# Antibody variants against a PilZ domain-containing protein

Our target was a PilZ domain-containing protein from Pseudomonadota, or possibly one domain of it: MDEINERRQRQRVIVDQDSATVFRLSCDGAPMHVRDVSLDGFAMQAATAPDARHEFAFRLEHSRLPGVITGRAQVVNYARGVTADSGVAGCRILSVDGDGGEMLAQWLSEHVTRVASLPLTADEARHIVAGPSLV

The starting binder was an antibody Fv, with heavy and light variable domains: VH: EVQLVQSGAEVKKPGSSVKVSCKASGGRFSIYDISWVRQAPGQGLEWMGVIRPFFGKTNYAQKFQGRVTITADESTSTAYMELSSLRSEDTAVYYCARSPVLKKQFDYWGQGTLVTVSS VL: NFMLTQPHSVSESPGKTVTISCTRSSGSIGDDLVQWYQQRPGSAPTTVIYENSKRPSGVPDRFSGSIDSSSNSASLTISGLKTEDEADYYCQSSDTSLASYVFGGGTKLTVL

The predicted pose of the binder on its target:
């Protein structure tokens, strides 16, 4: 189960490598720096390890596209960074409100099209977003 | 660590073909595009084409369309570039370079392969 | 399709600042992201700037990149020049209509 689930993990799209912040994340109302986003989770910077399995409300916005994605997420792991304050919390999405799932797929497809090495068709972008990790 | 290792230098006659290999180590071969870029003596970089294993696609610069064939063998993590109907102006160093599908960067380059075309 | 035009050579003294231009002949420089590569004699190119202004790990912050849409160009700026910066520099972008890469002609930087 775990190995099959890991092989079927969604593509994580790196969003903090851009000179402009594209995705804005807040967790229980607190702004957080998001490193990567997928259809089923996200990773965010955290100076200290959060409580294991902590559940929280999240709010995700895009700098150029309209709307807000809200839902609930849960911390599932933590990795310490190179410095003491550079750790990363991995989170899985438990639920997404309304049509937020489709909206997230659209936002991730737009982002991968912008950062892809060569131009993508719409089907190629959706295939990347919905497919296994390229990383 | 990532490394691209190319086959050795070749001396060819006009009208013949050359096939250069590029073996990638480190990382997952299928998630990177492999481009071929050449550089004639004293000249700049010239992109020739790309193979995109993740999509099963190739694309070639118009100048080389019909003369270049780029292939890959995923089981050996090796890309190949074959250039046919060689002429003296094809004398150049040929590089392979990789780019992650989701990043605008040739992040690693092979060491280059000198191909000399002389009569 | 388009060309990227760079000056053939530039020179400047150690400690000074140099800017290398990369002008796009047709379409907008902003249509795609610009990369910059450094090539020393006998070596393969290496990245100094990607996606207009980002530096790979290990590249000093005295290397910077920028875009100017009014002149339809990208620029590589190297401050605090060192003799080790002497190299050829290439800009690169993509032609979205042809799904192909385009390199500038290259600029030989001499540090005197």
């Amino acid at each position: 189960m775990d190995e099959i689930n890991e092989r079927r993990q969604r593509q994580r799209v790196i969003v903090d490598q851009d000179s402009a912040t594209v995705f804005r994340l807040s967790c229980d109302g607190a702004p957080m720096h998001v490193r990567d986003v997928s259809l089923d989770g996200f990773a965010m910077q955290a100076a200290t390890a959060p409580d294991a399995r902590h559940e929280f409300a999240f709010r995700l916005e895009h700098s150029r596209l309209p709307g807000v994605i809200t839902g609930r997420a849960q911390v599932v792991n933590y990795a310490r960074g190179v410095t003491a304050d550079s750790g990363v919390a991995g989170c899985r999405i438990l639920s997404v409100d309304g049509d937020g799932g489709e909206m997230l797929a659209q936002w991730l497809s737009e982002h991968v099209t912008r950062v892809a090495s060569l131009p993508l068709t719409a089907d190629e972008a959706r295939h990347i977003v919905a497919g296994p990790s390229l990383v | 660590e990532v490394q691209l290792v190319q086959s050795g230098a070749e001396v060819k006659k006009p009208g013949s073909s050359v096939k250069v290999s590029c073996k990638a180590s480190g990382g997952r071969f299928s998630i990177y595009d492999i481009s071929w870029v050449r550089q004639a003596p004293g000249q700049g970089l010239e992109w020739m084409g790309v193979i995109r294993p993740f999509f099963g696609k190739t694309n070639y610069a118009q100048k080389f369309q019909g003369r270049v064939t780029i292939t890959a063998d995923e089981s050996t993590s090796t890309a190949y570039m074959e250039l046919s109907s060689l002429r003296s102006e094809d004398t150049a160093v040929y590089y392979c370079a990789r780019s992650p599908v989701l990043k605008k960067q040739f992040d690693y380059w092979g060491q280059g392969t000198l191909v000399t075309v002389s009569s | 399709n388009f060309m990227l035009t760079q000056p053939h050579s530039v020179s400047e003294s150690p400690g000074k600042t140099v800017t290398i231009s990369c002008t796009r002949s047709s379409g907008s420089i902003g249509d795609d992201l610009v990369q910059w590569y450094q090539q020393r004699p006998g070596s393969a190119p290496t990245t100094v700037i990607y996606e207009n202004s980002k530096r790979p790990s290990g590249v000093p912050d005295r290397f910077s990149g920028s875009i100017d849409s009014s002149s339809n160009s990208a620029s590589l700026t190297i401050s605090g020049l060192k003799t080790e910066d002497e190299a050829d520099y290439y800009c690169q972008s993509s032609d979205t209509s042809l799904a192909s890469y385009v390199f500038g002609g290259g600029t030989k930087l001499t540090v005197l």

Binder residues carry the prefix H: or L:, and target residues carry none. Numbering runs sequentially along each chain and follows no antibody scheme.

The site centered on a target loop from Ala116 to Thr121, flanked by helical stretches bearing Val112 and Val115 on one side and Glu124, His127 and Ile128 on the other. It also took in loop residues around Gln17 and Leu134. Keep in mind that all the structures and binding effects came from computation, not measurement.

## H:Arg28→Thr

The H:Arg28→Thr variant, in CDR-H1, had impaired predicted binding relative to the start. The arginine had only grazed Ser133 and Leu134. With threonine, the complex could not be modelled reliably, so the contacts left the loss unexplained. Arginine stayed.

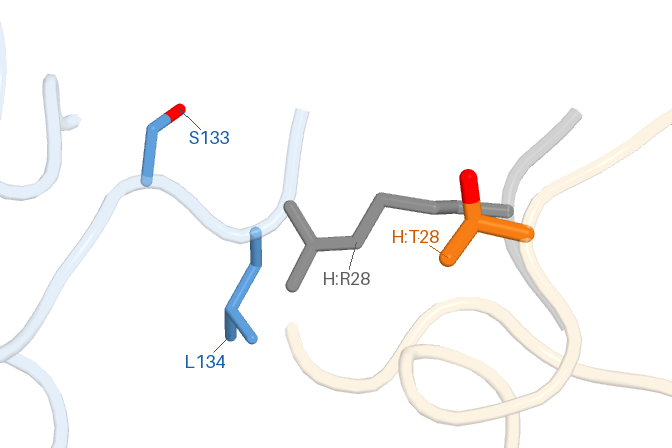
H:Arg28→Thr beside Ser133 and Leu134, with the old side chain gray, the new one orange and target residues blue. Here and below, any dashes link polar atoms that lie close in one sampled model; the text follows the consensus of the predictions, so the two can differ.

## L:Ser94→Lys

After L:Ser94→Lys, in CDR-L3, modelled binding deteriorated. The small serine had sat just within reach of Ser117 and Leu118. A long, charged side chain may have been hard to accommodate there, but the variant gave no trustworthy structure to check. The mutation was dropped.

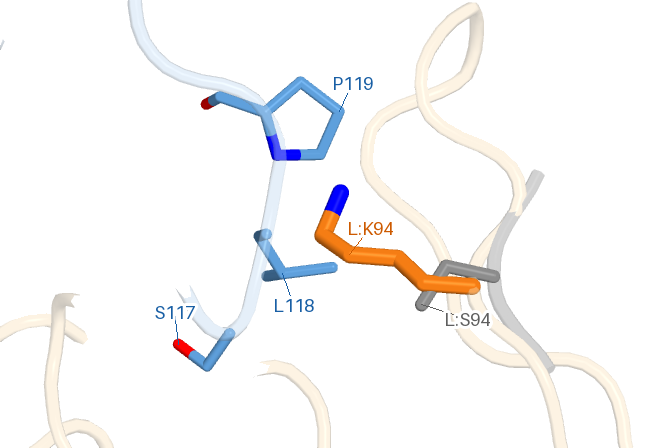
L:Ser94→Lys, laid onto the earlier design's pose, near Ser117, Leu118 and Pro119.

## L:Lys54→Arg

The predicted affinity with L:Lys54→Arg roughly equalled that of the starting design. In CDR-L2, the lysine had rested against Gln17 and Asp18 and hydrogen-bonded to the Gln17 backbone. Arginine stayed against Gln17 but bonded to the Asp16 backbone.

Elsewhere, H:Arg52 and L:Ala99 gained contacts with Pro119, while H:Lys103 lost its backbone bond to Val115. These shifts may have cancelled out. Lysine was retained.

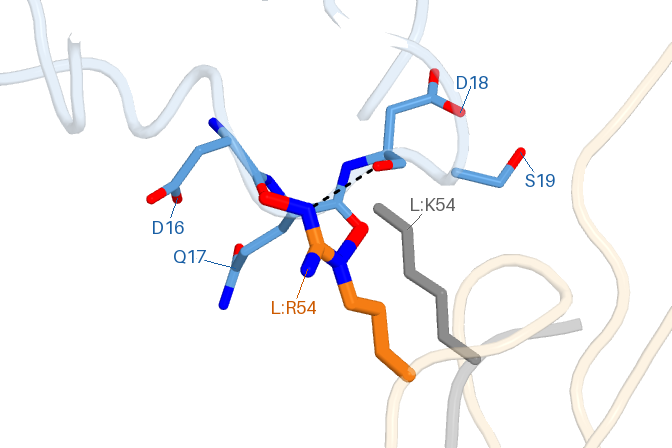
L:Lys54→Arg with Asp16, Gln17, Asp18 and Ser19.

## H:Phe55→Leu

Computationally, the binder carrying H:Phe55→Leu bound more favorably than the start, and it became the best design so far. The CDR-H2 phenylalanine had touched Leu120, Glu124 and Ile128, whereas leucine touched only Glu124.

Now consider the neighbors. H:Phe54 reached Ile128, H:Arg52 bonded to the Pro119 backbone, and the H:Val101 backbone gained a hydrogen bond to Ser117, although L:Lys54 lost touch with Asp18. The smaller side chain may have let the surrounding residues settle better.

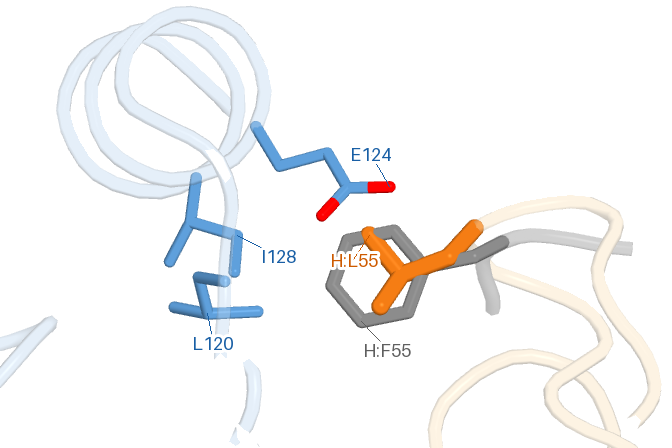
H:Phe55→Leu with Leu120, Glu124 and Ile128.

## L:Tyr101→Phe

The L:Tyr101→Phe variant was predicted to be impaired in binding. This CDR-L3 tyrosine had lain against Leu118, and the mutation removed only its hydroxyl. A wholly nonpolar ring may have suited the spot poorly, but without a dependable model of the variant, that remained a guess. Tyrosine stayed.

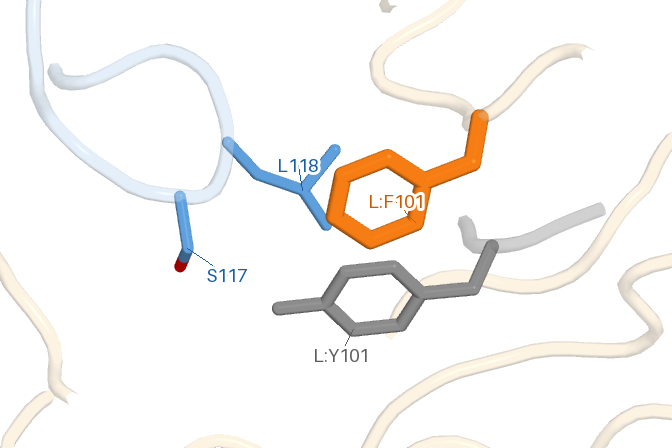
L:Tyr101→Phe near Ser117 and Leu118.

## H:Ile31→Asn

Predicted binding improved after H:Ile31→Asn, and this CDR-H1 mutation was carried forward. Isoleucine had offered Leu134 only a nonpolar surface. Asparagine kept that contact and added a hydrogen bond to the Leu134 backbone, suggesting that a small amide made better use of this loop. Nearby, H:Arg52 gained a bond to the Leu118 backbone, while H:Arg28 lost one to the Ser133 backbone.

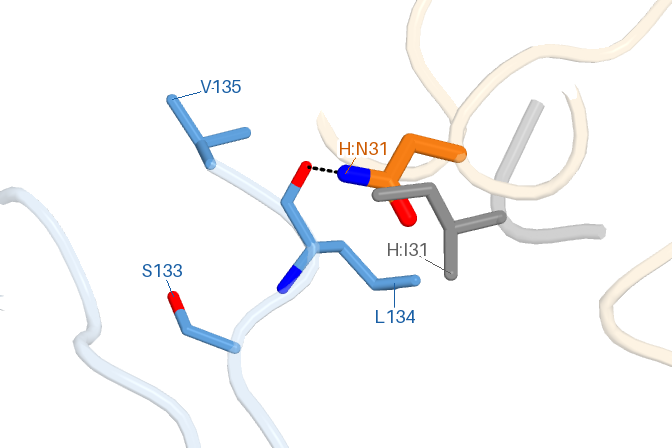
H:Ile31→Asn with Ser133, Leu134 and Val135.

## H:Leu55→Phe

The computed affinity conferred by H:Leu55→Phe trailed that of the best design so far. The restored ring again touched Leu120 and Ile128 as well as Glu124, but H:Arg52 lost its bond to the Leu118 backbone. Leucine had now been preferred in both backgrounds, perhaps because the ring made its contacts at a neighbor's expense. Leucine was kept.

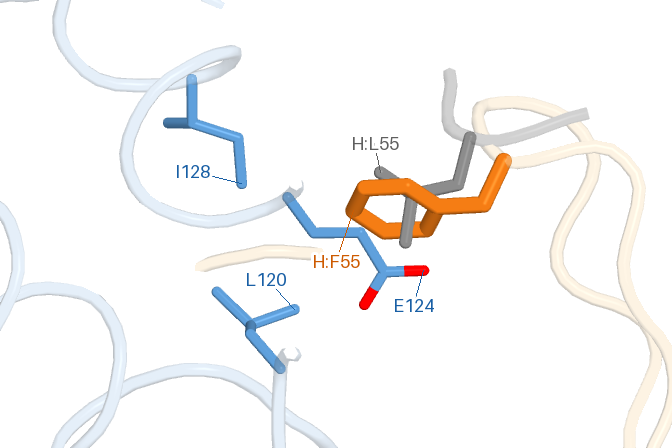
H:Leu55→Phe with Leu120, Glu124 and Ile128.

## H:Phe54→Ile

In the calculations, the binder carrying H:Phe54→Ile bound comparably to the best design so far. This CDR-H2 phenylalanine had contacted Ile128 and Leu134, and isoleucine held on to Leu134 alone. A branched hydrophobic side chain was apparently enough, but it offered no advantage, so phenylalanine remained.

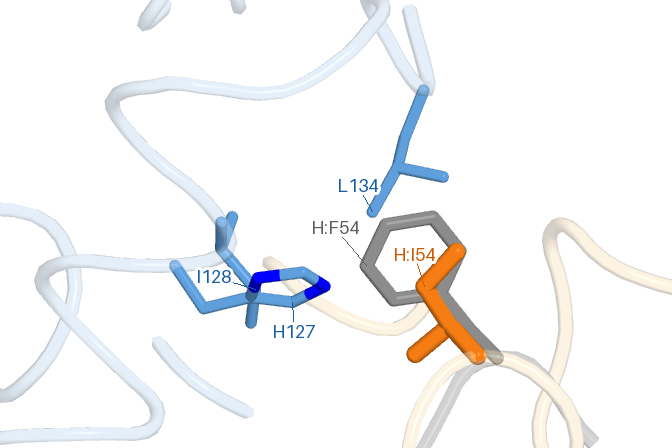
H:Phe54→Ile with His127, Ile128 and Leu134.

## H:Lys104→Arg

In predicted binding, the H:Lys104→Arg variant was impaired. The CDR-H3 lysine had leaned on Ala116 and hydrogen-bonded to its backbone. Arginine bonded to the backbones of both Arg114 and Ala116 but gave up the close packing. Its broad guanidinium group may have fitted less snugly, which extra hydrogen bonding need not repay. Lysine stayed.

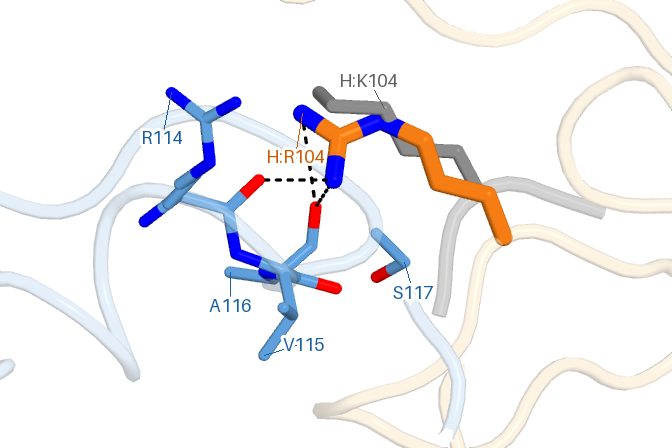
H:Lys104→Arg alongside Arg114, Val115, Ala116 and Ser117.

## L:Ser94→Ile

Modelled binding improved after L:Ser94→Ile, giving a new best design so far. Where serine had merely brushed Ser117 and Leu118, isoleucine packed against Leu118. Recall that lysine had fared worse than serine here. Together, the variants suggested that the space beside this target leucine favored compact hydrophobic bulk over a long, charged chain.

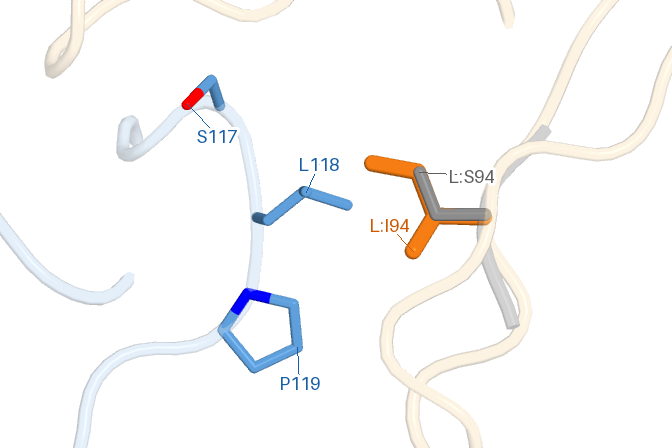
L:Ser94→Ile with Ser117, Leu118 and Pro119.

## H:Lys103→Arg

The expected affinity with H:Lys103→Arg about matched that of the best design so far. At this CDR-H3 position, both residues made the same backbone-to-backbone hydrogen bond with Val115. Because that contact used the main chain, exchanging basic side chains probably mattered little. The mutation was not adopted.

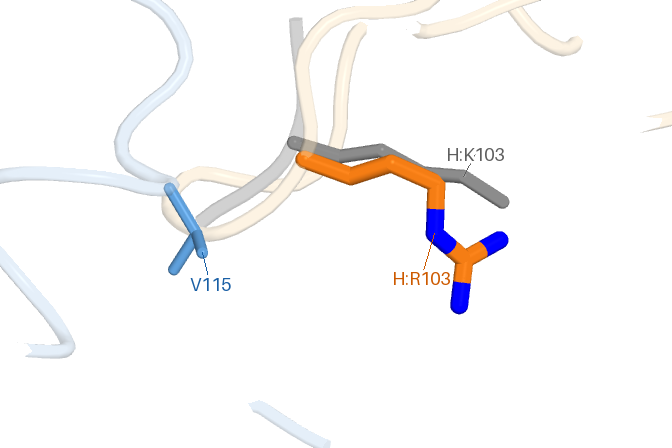
H:Lys103→Arg beside Val115.

## L:Tyr101→Lys

Computationally, the binder carrying L:Tyr101→Lys bound more favorably than the best design so far, and took its place. In this background, tyrosine had contacted Leu118 and hydrogen-bonded to the Ser117 backbone. Lysine did both and also bonded to the Ser117 side chain.

Meanwhile, H:Lys104 gained a bond to the Arg114 backbone, and the H:Val101 backbone lost one to Ser117. The benefit could have come from the new bonding, from replacing a bulky ring, or from both.

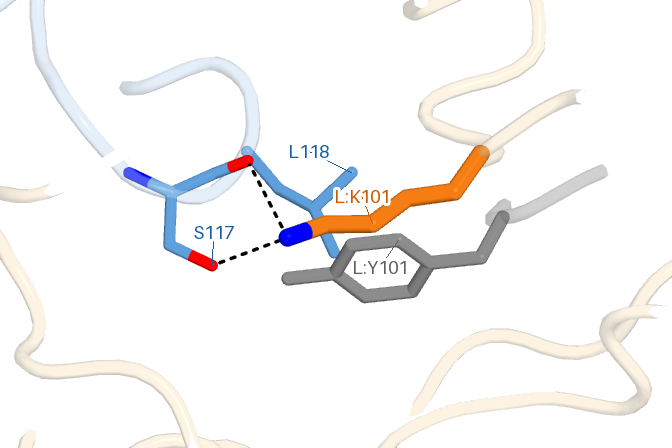
L:Tyr101→Lys with Ser117 and Leu118.

## L:Lys54→Arg in a different background

The L:Lys54→Arg variant was again essentially unchanged in predicted binding. By now the lysine only rested against Gln17. Arginine preserved that contact and added hydrogen bonds to the Asp16 and Gln17 backbones. Such bonds may do little more than replace bonds to water. Lysine was retained.

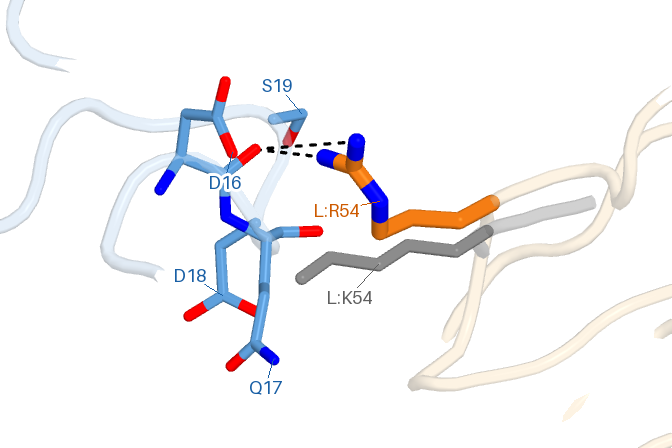
L:Lys54→Arg near Asp16, Gln17, Asp18 and Ser19.

## H:Arg52→Met

After H:Arg52→Met, computed binding deteriorated. This CDR-H2 arginine had lain along Leu118 while hydrogen-bonding to the Leu118 and Pro119 backbones. Methionine, whose side chain cannot donate such bonds, scarcely reached Leu118. The loop seemed to need arginine's polar tip as well as its length, and arginine stayed.

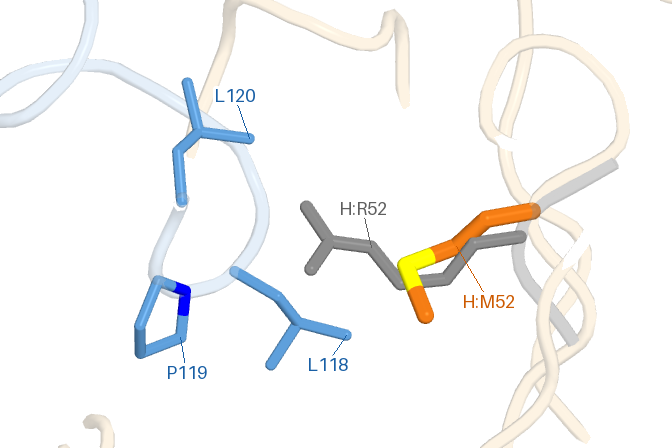
H:Arg52→Met with Leu118, Pro119 and Leu120.

## H:Val101→Phe

The predicted affinity conferred by H:Val101→Phe fell behind that of the best design so far. The CDR-H3 valine had paired its backbone with that of Ser117 and touched Leu134. Phenylalanine kept both interactions and extended to Leu120 and Ile128, but L:Lys101 lost its bond to the Ser117 backbone. The ring may have crowded the central loop, and valine was kept.

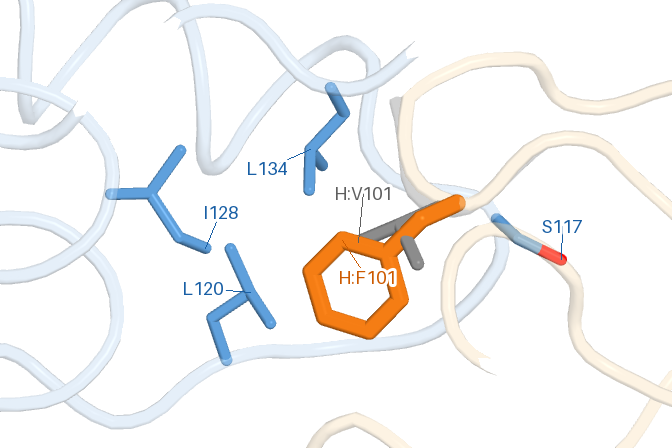
H:Val101→Phe with Ser117, Leu120, Ile128 and Leu134.

## L:Lys101→Val

As modelled, the binder carrying L:Lys101→Val bound comparably to the best design so far. Valine gave up lysine's hydrogen bonds to Ser117 and only skimmed Leu118, and H:Lys104 lost its bond to Arg114. In return, the H:Val101 backbone regained a bond to Ser117, and H:Leu102 contacted Leu134.

So lysine's bonds appeared replaceable, and its earlier advantage may have owed something to removing the ring. Lysine remained.

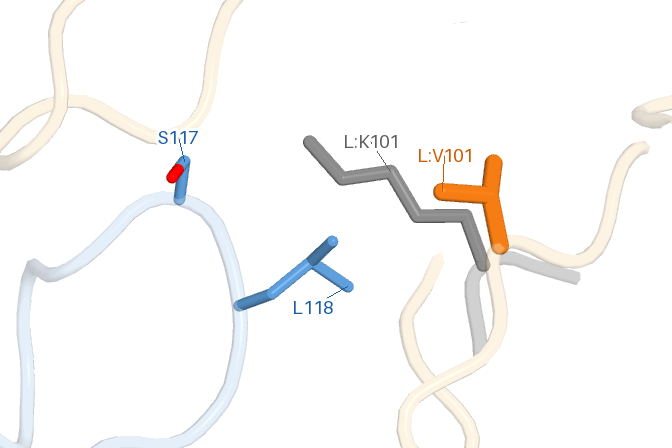
L:Lys101→Val with Ser117 and Leu118.

## H:Phe54→Ser

The H:Phe54→Ser variant showed impaired predicted binding. Phenylalanine had spanned His127, Ile128 and Leu134, whereas serine made no lasting contact with the target. Since isoleucine had been tolerated, the likely requirement was hydrophobic bulk, aromatic or otherwise. The mutation was dropped.

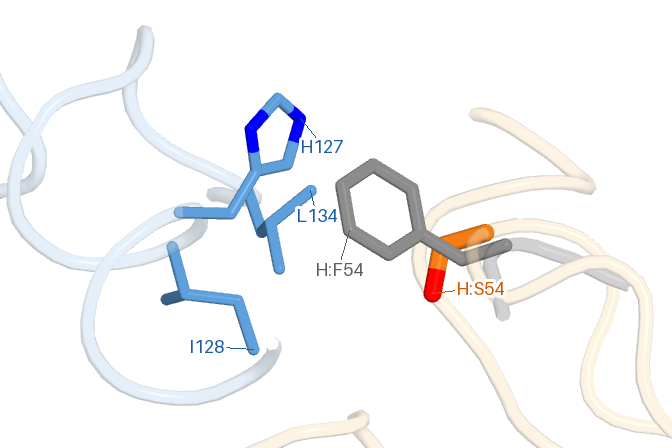
H:Phe54→Ser with His127, Ile128 and Leu134.

## The resulting design

The best design overall carried H:Ile31→Asn/H:Phe55→Leu/L:Ser94→Ile/L:Tyr101→Lys, and it was predicted to bind far better than the start, with a confidently modelled interface.

Its sequence was: VH: EVQLVQSGAEVKKPGSSVKVSCKASGGRFSNYDISWVRQAPGQGLEWMGVIRPFLGKTNYAQKFQGRVTITADESTSTAYMELSSLRSEDTAVYYCARSPVLKKQFDYWGQGTLVTVSS VL: NFMLTQPHSVSESPGKTVTISCTRSSGSIGDDLVQWYQQRPGSAPTTVIYENSKRPSGVPDRFSGSIDSSSNSASLTISGLKTEDEADYYCQSIDTSLASKVFGGGTKLTVL

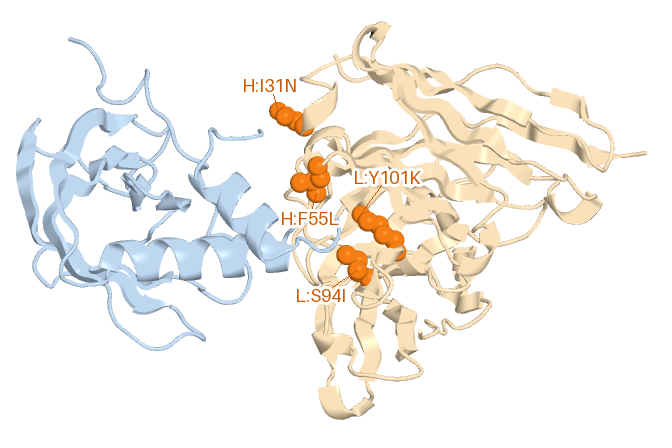
The whole final complex, with the target pale blue, the binder pale orange and side chains that differ from the start as orange spheres.

## What this target wanted from a binder

Along the central loop, the predictions favored hydrogen bonds to the target's backbone. H:Arg52 engaged Leu118 and Pro119, H:Lys104 engaged Arg114 and Ala116, and the main chain of H:Val101 paired with Ser117. H:Asp33 also bonded to Ser117, and H:Lys57 formed a salt bridge with Glu124, though neither binder residue was varied.

They also favored moderately sized hydrophobic side chains: phenylalanine or isoleucine at H:54 facing Leu134, leucine at H:55, valine at H:101 and isoleucine at L:94. Asparagine was preferred at H:31, and lysine or valine served at L:101. The L:Ile94 packing and the H:Asn31 hydrogen bond were not evident in the final model, so those preferences were firmer than their explanations.

The predictions were indifferent to arginine at L:54 and H:103. They went against phenylalanine at H:55, H:101 and L:101, lysine at L:94, arginine at H:104, serine at H:54, methionine at H:52 and threonine at H:28. Above all, they favored side chains that fitted alongside their neighbors over larger ones that simply touched more of the target.